The starting design is a 94-residue minibinder that lays two helices against its target, acyl carrier protein from Pseudoxanthomonas.

Target: MNEKDRILDRLRTMLQERFDADPNQVTEETKLSQLGVDSILMADMMIDIESDLDFTFKTLDLPKNPSVGDVVRLIQESMQPAG

Starting binder: MSEEERESLERFFRIVFNTLLLFRDDGKADDLIRIARRAAEKTGAEEAFEDLKDEFKKADDSFEKIIEAFLEVAEKYLGEKAAEEYREEYEEAQ

A model of the two together, with the target as the first chain:
Amino acid sequence: MNEKDRILDRLRTMLQERFDADPNQVTEETKLSQLGVDSILMADMMIDIESDLDFTFKTLDLPKNPSVGDVVRLIQESMQPAG
Amino acid sequence: MSEEERESLERFFRIVFNTLLLFRDDGKADDLIRIARRAAEKTGAEEAFEDLKDEFKKADDSFEKIIEAFLEVAEKYLGEKAAEEYREEYEEAQ
Repeated sequence: MNEKDRILDRLRTMLQERFDADPNQVTEETKLSQLGVDSILMADMMIDIESDLDFTFKTLDLPKNPSVGDVVRLIQESMQPAG
Repeated sequence: MSEEERESLERFFRIVFNTLLLFRDDGKADDLIRIARRAAEKTGAEEAFEDLKDEFKKADDSFEKIIEAFLEVAEKYLGEKAAEEYREEYEEAQ
């Protein structure tokens, strides 16, 4: 299983635990707003992700209505060495 | 200031600044203070958090004043160059 799939699975678990989202229905195209996640809940979730995966997001400049895939992308980008 | 203290402050301000980016212009001072408190607990930057909390309260729910409050406190703890870098990043994200 690659890094992206591992991250996606971790997000599915977190969304299930916090927002009761069915992990079998959550895809990269799923909008966080569809799961009841507003900006303040998203900020809480991002801190939890940073703690769980032991990193700090380099940025949270996301589109206005972000998808699960957008969050996966930021996690991957933030965990990469800057070079 | 020690290297460890500076790293803690940098992580604290980064978490808070990232939250400002998420809020766009919908953020409220009370919500921001709550998230900043979590950031302080994670990073240990409690003195910077108390200053930031006081300034966010003065800014009320004016997001423009909230950004200026963030930059003022970031300058106090990390210096003028760091605050200018955050300002540039914020303006580019607009």

All structures and changes in binding described here are computed, not measured.

On the binder's first helix, Ile15, Leu22 and Phe23 cover a largely nonpolar target patch that includes Ile40, Met42, Ala43, Ile47 and Leu60, while binder Arg14 and Asn18 hydrogen-bond to the backbone of a target loop. On the second helix, Arg34, Arg38 and Lys42 form salt bridges with the target's Asp44, Asp48 and Glu50. Each candidate carries mutations to the incumbent, the best binder so far.

What does Leu22 to Phe do on the first helix? Predicted affinity is much lower. The ring gains target Met46 and Leu62 but leaves Ala43, and binder Arg24 loses its hydrogen bond to the target backbone. The larger side chain may fit poorly in these surroundings.

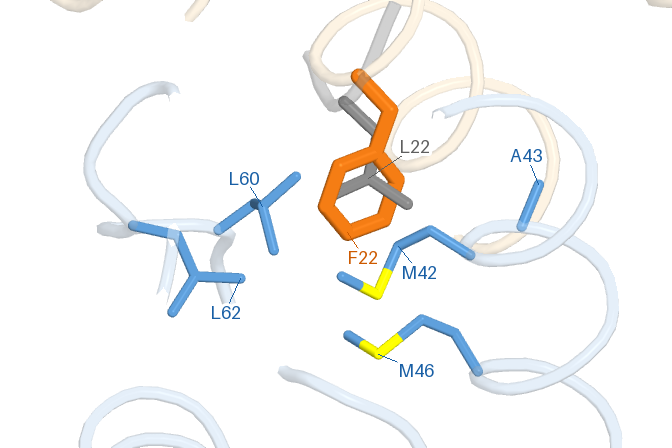
Leu22 to Phe near target Met42, Ala43, Met46 and Leu62, with the old side chain gray, the new one orange and target residues blue. The close-ups each come from a single predicted structure, whose polar contacts are dashed; the text counts only contacts that most of the models share.

How does Leu22 to Ala fare with Arg38 to Gly? The modelled interface deteriorates sharply, and the binder cannot be placed reliably. Removing leucine's nonpolar contacts or arginine's salt bridges could be responsible.

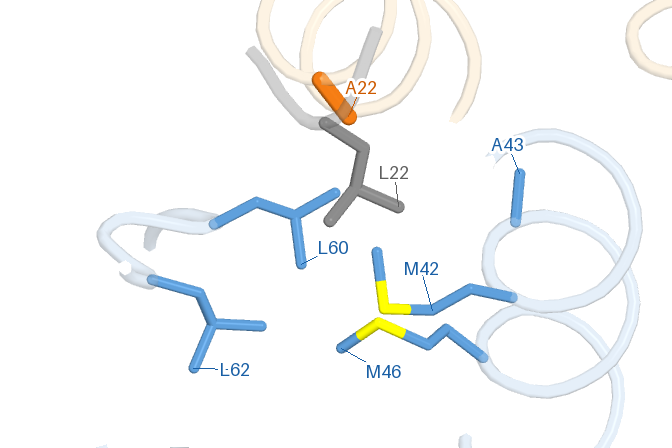
Leu22 to Ala near target Met42, Ala43 and Leu60.

What about Ile35 to Arg, on the second helix? It is predicted to be strongly deleterious, with no dependable binding position. Isoleucine lies against target Ala43, Asp44 and Ile47, where a long, charged chain may be hard to accommodate.

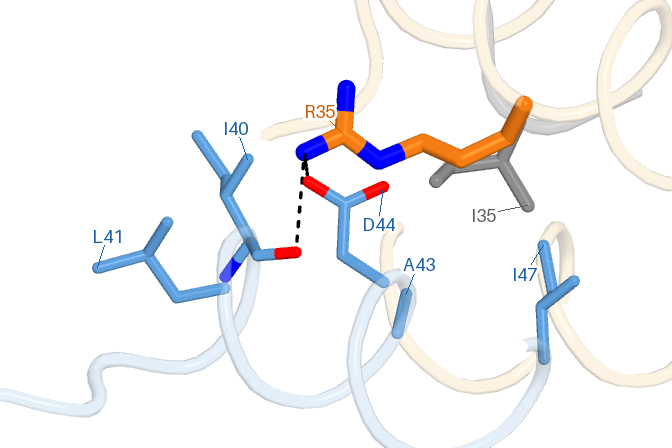
Ile35 to Arg near target Ala43, Asp44 and Ile47.

What happens when Thr19 to Val, Leu22 to Phe, Phe23 to Leu and Arg38 to Lys come together? Predicted affinity is higher, and this candidate becomes the incumbent. Val19 and Leu23 settle against target Ala43, which threonine only grazed, while Phe22 meets target Ser39, Met42, Leu60 and Leu62. Lys38 keeps arginine's salt bridges without its backbone hydrogen bond. The new neighbours may help accommodate Phe22, but no single mutation can be credited.

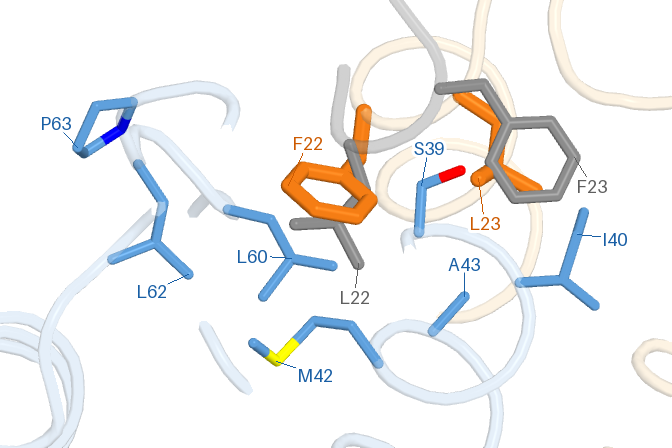
Leu22 to Phe and Phe23 to Leu among target Ser39, Ile40, Met42, Ala43 and Leu62.

Suppose Phe22 to Leu is paired with Asp31 to Trp, on the second helix: what follows? The candidate is a much poorer predicted binder. Leu22 regains target Ala43 but gives up Ser39 and Leu62, and Trp31 spreads from target Ile40 onto Ala43 and Asp44. Binder Leu23 loses target Ala43, possibly through crowding.

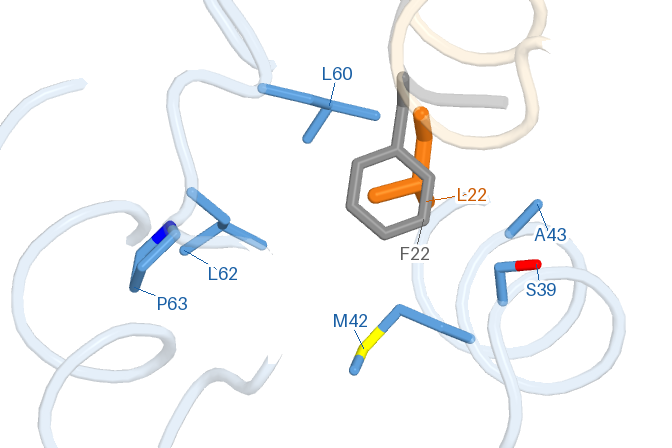
Phe22 to Leu near target Ser39, Ala43 and Leu62.

What is the effect of Asp26 to Asn, in the loop between the helices? It is predicted to be neutral. A hydrogen bond to target Ser39 and a salt bridge to Lys64 disappear, suggesting that they contribute little.

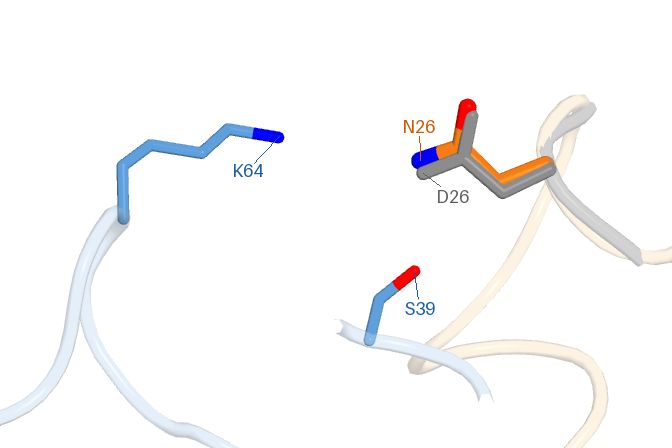
Asp26 to Asn near target Ser39 and Lys64.

How does Ile35 to Arg fare on this incumbent? Predicted affinity is lower. Arginine forms a salt bridge with target Asp44, but isoleucine, lightly touching target Ile40, Ala43 and Ile47, probably suits this nonpolar neighbourhood better.

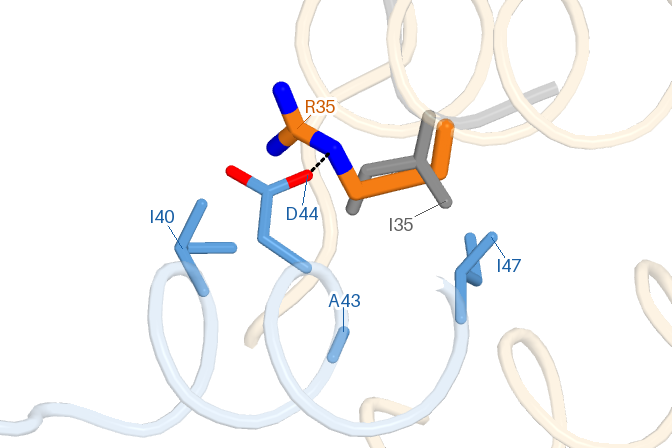
Ile35 to Arg near target Ile40, Ala43, Asp44 and Ile47.

What comes of Ile15 to His with Leu23 to Gln? The modelled interface deteriorates greatly. His15 hydrogen-bonds to target Glu50 but loses Ile47, and Gln23 hydrogen-bonds to target Ser39 but loses Ala43. The new bonds apparently cannot replace the nonpolar packing.

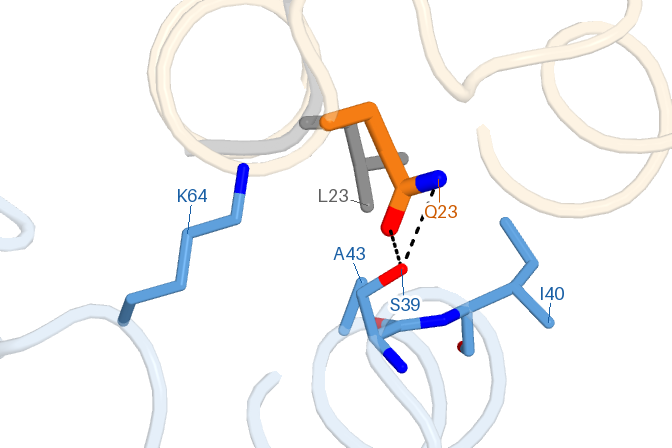
Leu23 to Gln near target Ser39, Ile40 and Ala43.

And Arg14 to Leu with Ile15 to Ala? Predicted affinity is about the same. Leu14 keeps target Thr56 but drops the backbone hydrogen bond to Lys58, and Ala15 hardly reaches target Ile47. Binder Val19 now contacts that isoleucine, which may compensate.

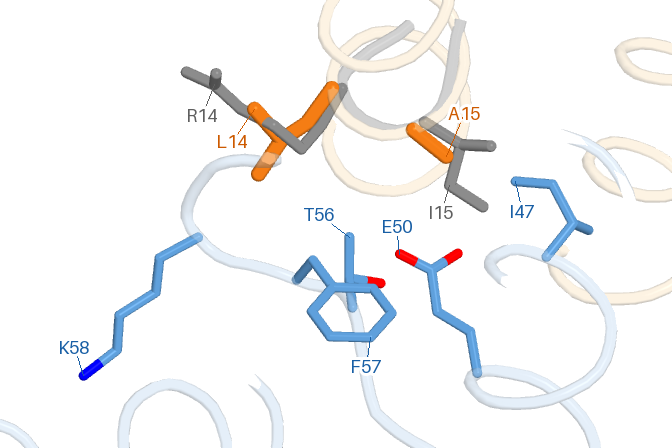
Arg14 to Leu and Ile15 to Ala near target Ile47, Thr56 and Lys58.

What do Gly27 to Ala, in the loop, and Lys42 to Gly do together? They make a poorer predicted binder. Neither new residue holds a contact, so lysine's interactions with target Ile47, Asp48 and Ser51 vanish. Glycine may also loosen the helix, or alanine strain the loop.

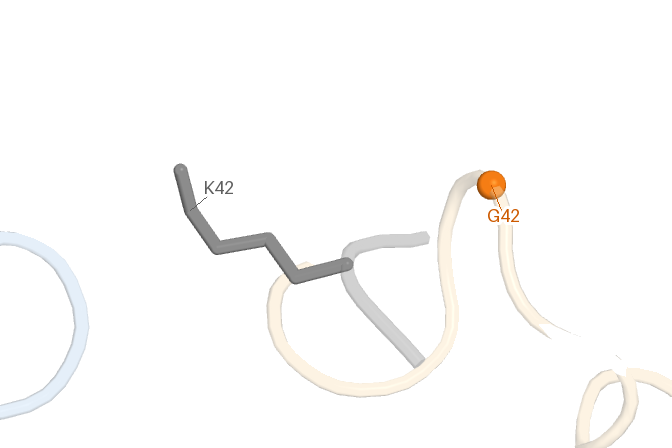
Lys42 to Gly, with the old binder overlaid on the new pose and no target residue near enough to draw.

How does Asp26 to Glu fare with Arg34 to Glu? The pair is predicted to be neutral. Glu26 keeps the hydrogen bond to target Ser39, while the salt bridges from these positions to target Lys64 and Asp44 are lost. Both bridges appear dispensable here.

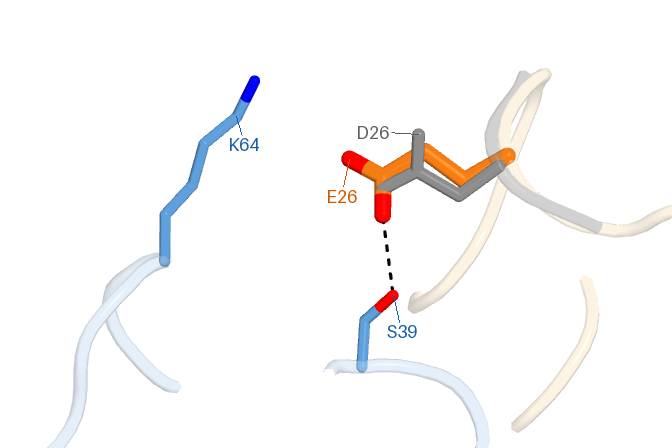
Asp26 to Glu near target Ser39 and Lys64.

What about Lys38 to Arg with Lys42 to Ser? Predicted affinity hardly moves. Arg38 retains the salt bridges to target Asp44 and Asp48 and adds a backbone hydrogen bond, whereas Ser42 gives up lysine's contacts and only brushes target Ser51. The effects may be small or may cancel.

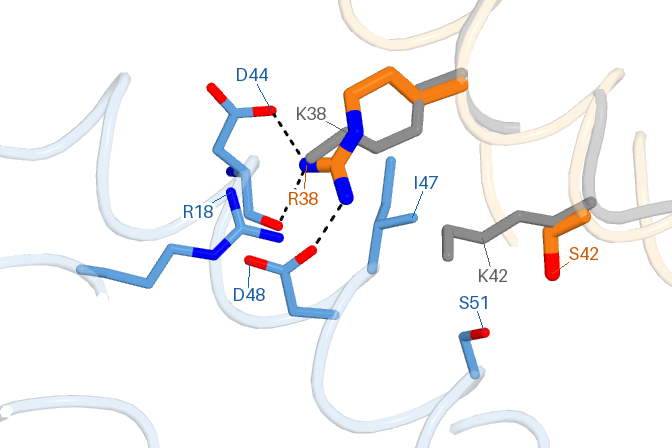
Lys38 to Arg and Lys42 to Ser near target Asp44, Asp48 and Ser51.

What results from Asn18 to Gln with Lys42 to Asn? The modelled interface deteriorates. The longer Gln18 moves its backbone hydrogen bond from target Phe57 to Lys58, and binder Val19 loses target Ala43, hinting at a shifted first helix. Asn42 also sheds lysine's contacts, so the cause is not isolated.

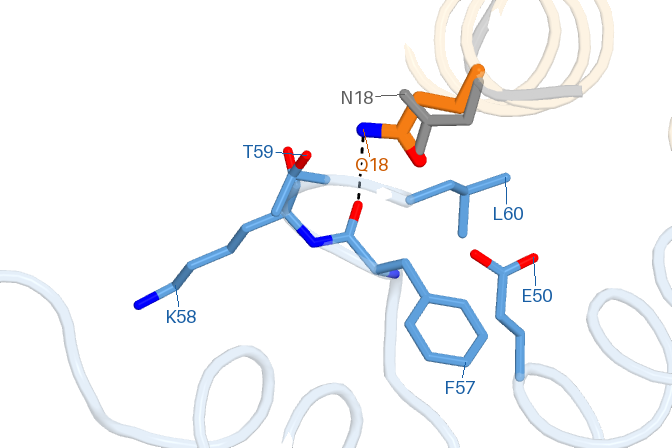
Asn18 to Gln near target Phe57, Lys58, Thr59 and Leu60.

What does Ile15 to Thr do? It is predicted to be beneficial and is carried forward. Threonine stays against target Ile47 and Glu50 and adds a hydrogen bond to Glu50, while binder Ile35 gains target Ile47. A methyl beside a hydroxyl seems well suited to this border between nonpolar and charged surface.

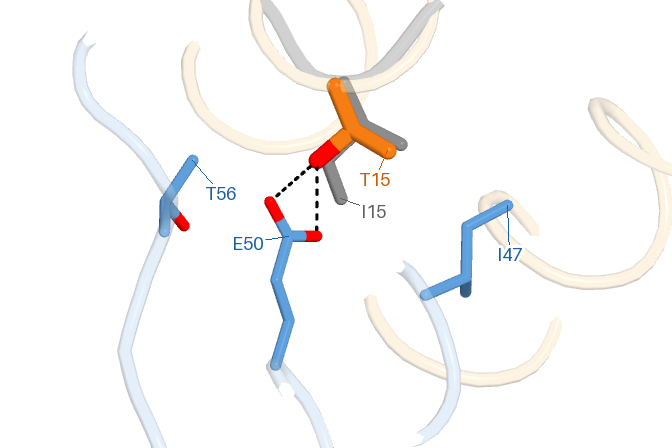
Ile15 to Thr near target Ile47, Glu50 and Thr56.

How does Leu23 to Val fare? Predicted affinity is far lower. Valine still meets target Ser39 and Ile40 but falls short of Ala43, suggesting that reach matters as well as nonpolar character.

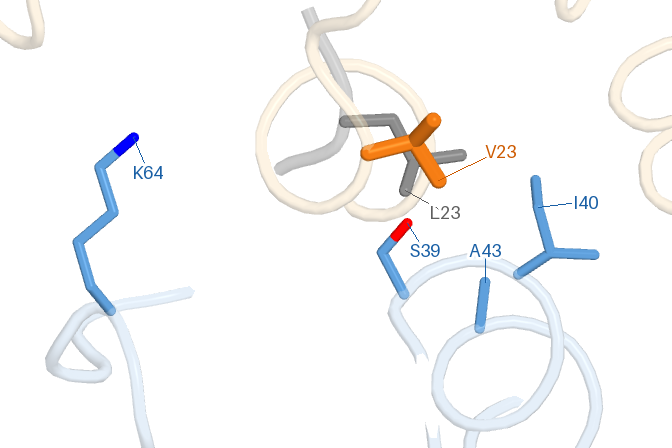
Leu23 to Val near target Ser39, Ile40 and Ala43.

What if Asp26 to Asn accompanies Lys42 to Asn? The modelled interface improves, giving a new incumbent. Position 26 loses its salt bridge to target Lys64, and position 42 now only skims target Ser51. Binder Phe22 gains target Ala43, which may help, but the asparagines' own contacts do not explain the result.

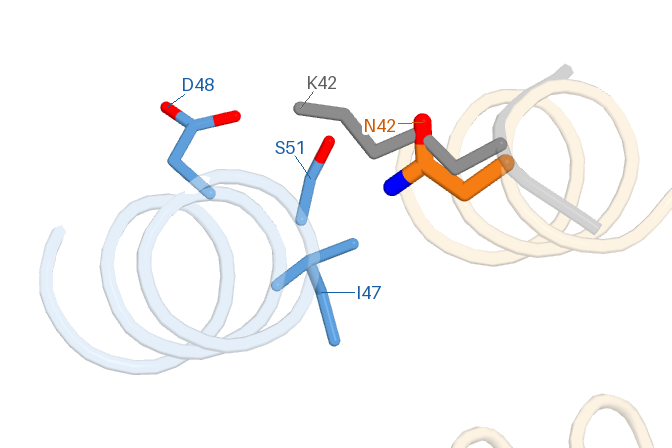
Lys42 to Asn near target Ile47, Asp48 and Ser51.

What is the effect of Val19 to Phe? It is predicted to be deleterious. The ring extends beyond target Ala43 to Met46, Ile47 and Leu60, but binder Ile35 loses target Ile47. The added bulk may disturb neighbouring packing.

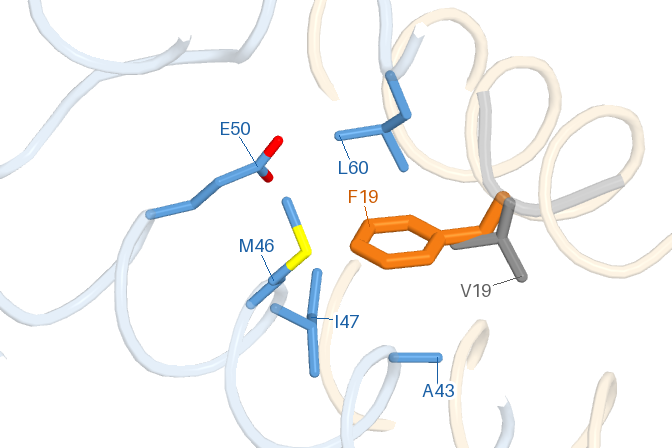
Val19 to Phe among target Ala43, Met46, Ile47 and Leu60.

The best design overall carries Ile15 to Thr, Thr19 to Val, Leu22 to Phe, Phe23 to Leu, Asp26 to Asn, Arg38 to Lys and Lys42 to Asn. Its interface is confidently modelled, and its predicted affinity is far higher than the starting design's.

Final binder: MSEEERESLERFFRTVFNVLLFLRDNGKADDLIRIARKAAENTGAEEAFEDLKDEFKKADDSFEKIIEAFLEVAEKYLGEKAAEEYREEYEEAQ

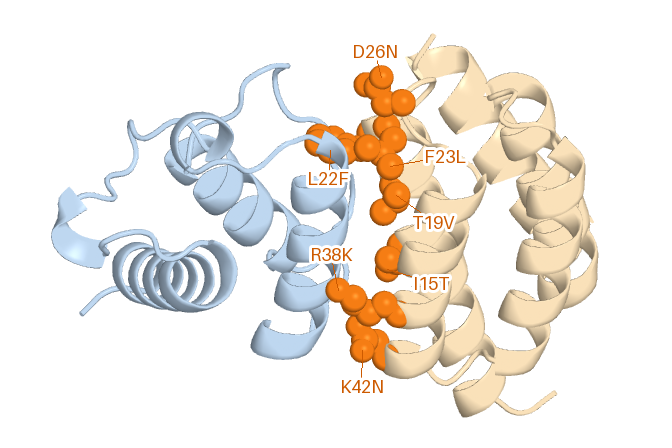
The final complex, with the target pale blue, the binder pale orange and side chains that differ from the start as orange spheres.

Against this target, the predictions favor a closely fitted nonpolar face on the first helix, centred on target Ala43: a compact valine at binder position 19, phenylalanine at 22 and leucine at 23, taken as a set. Beside it, they favor Thr15, which touches target Ile47 while hydrogen-bonding to Glu50, and keeping Asn18 for the backbone of target Phe57. On the second helix, they favor a nonpolar Ile35 and a positive side chain at 38, facing target Asp44 and Asp48. Salt bridges from binder positions 26, 34 and 42 appear optional.

The predictions argue against Phe22 on its own, a shorter or polar residue at 23, a bulky ring at 19 and arginine at 35. Extra contacts tend not to raise predicted affinity when they cost the existing packing against target Ala43 and Ile47.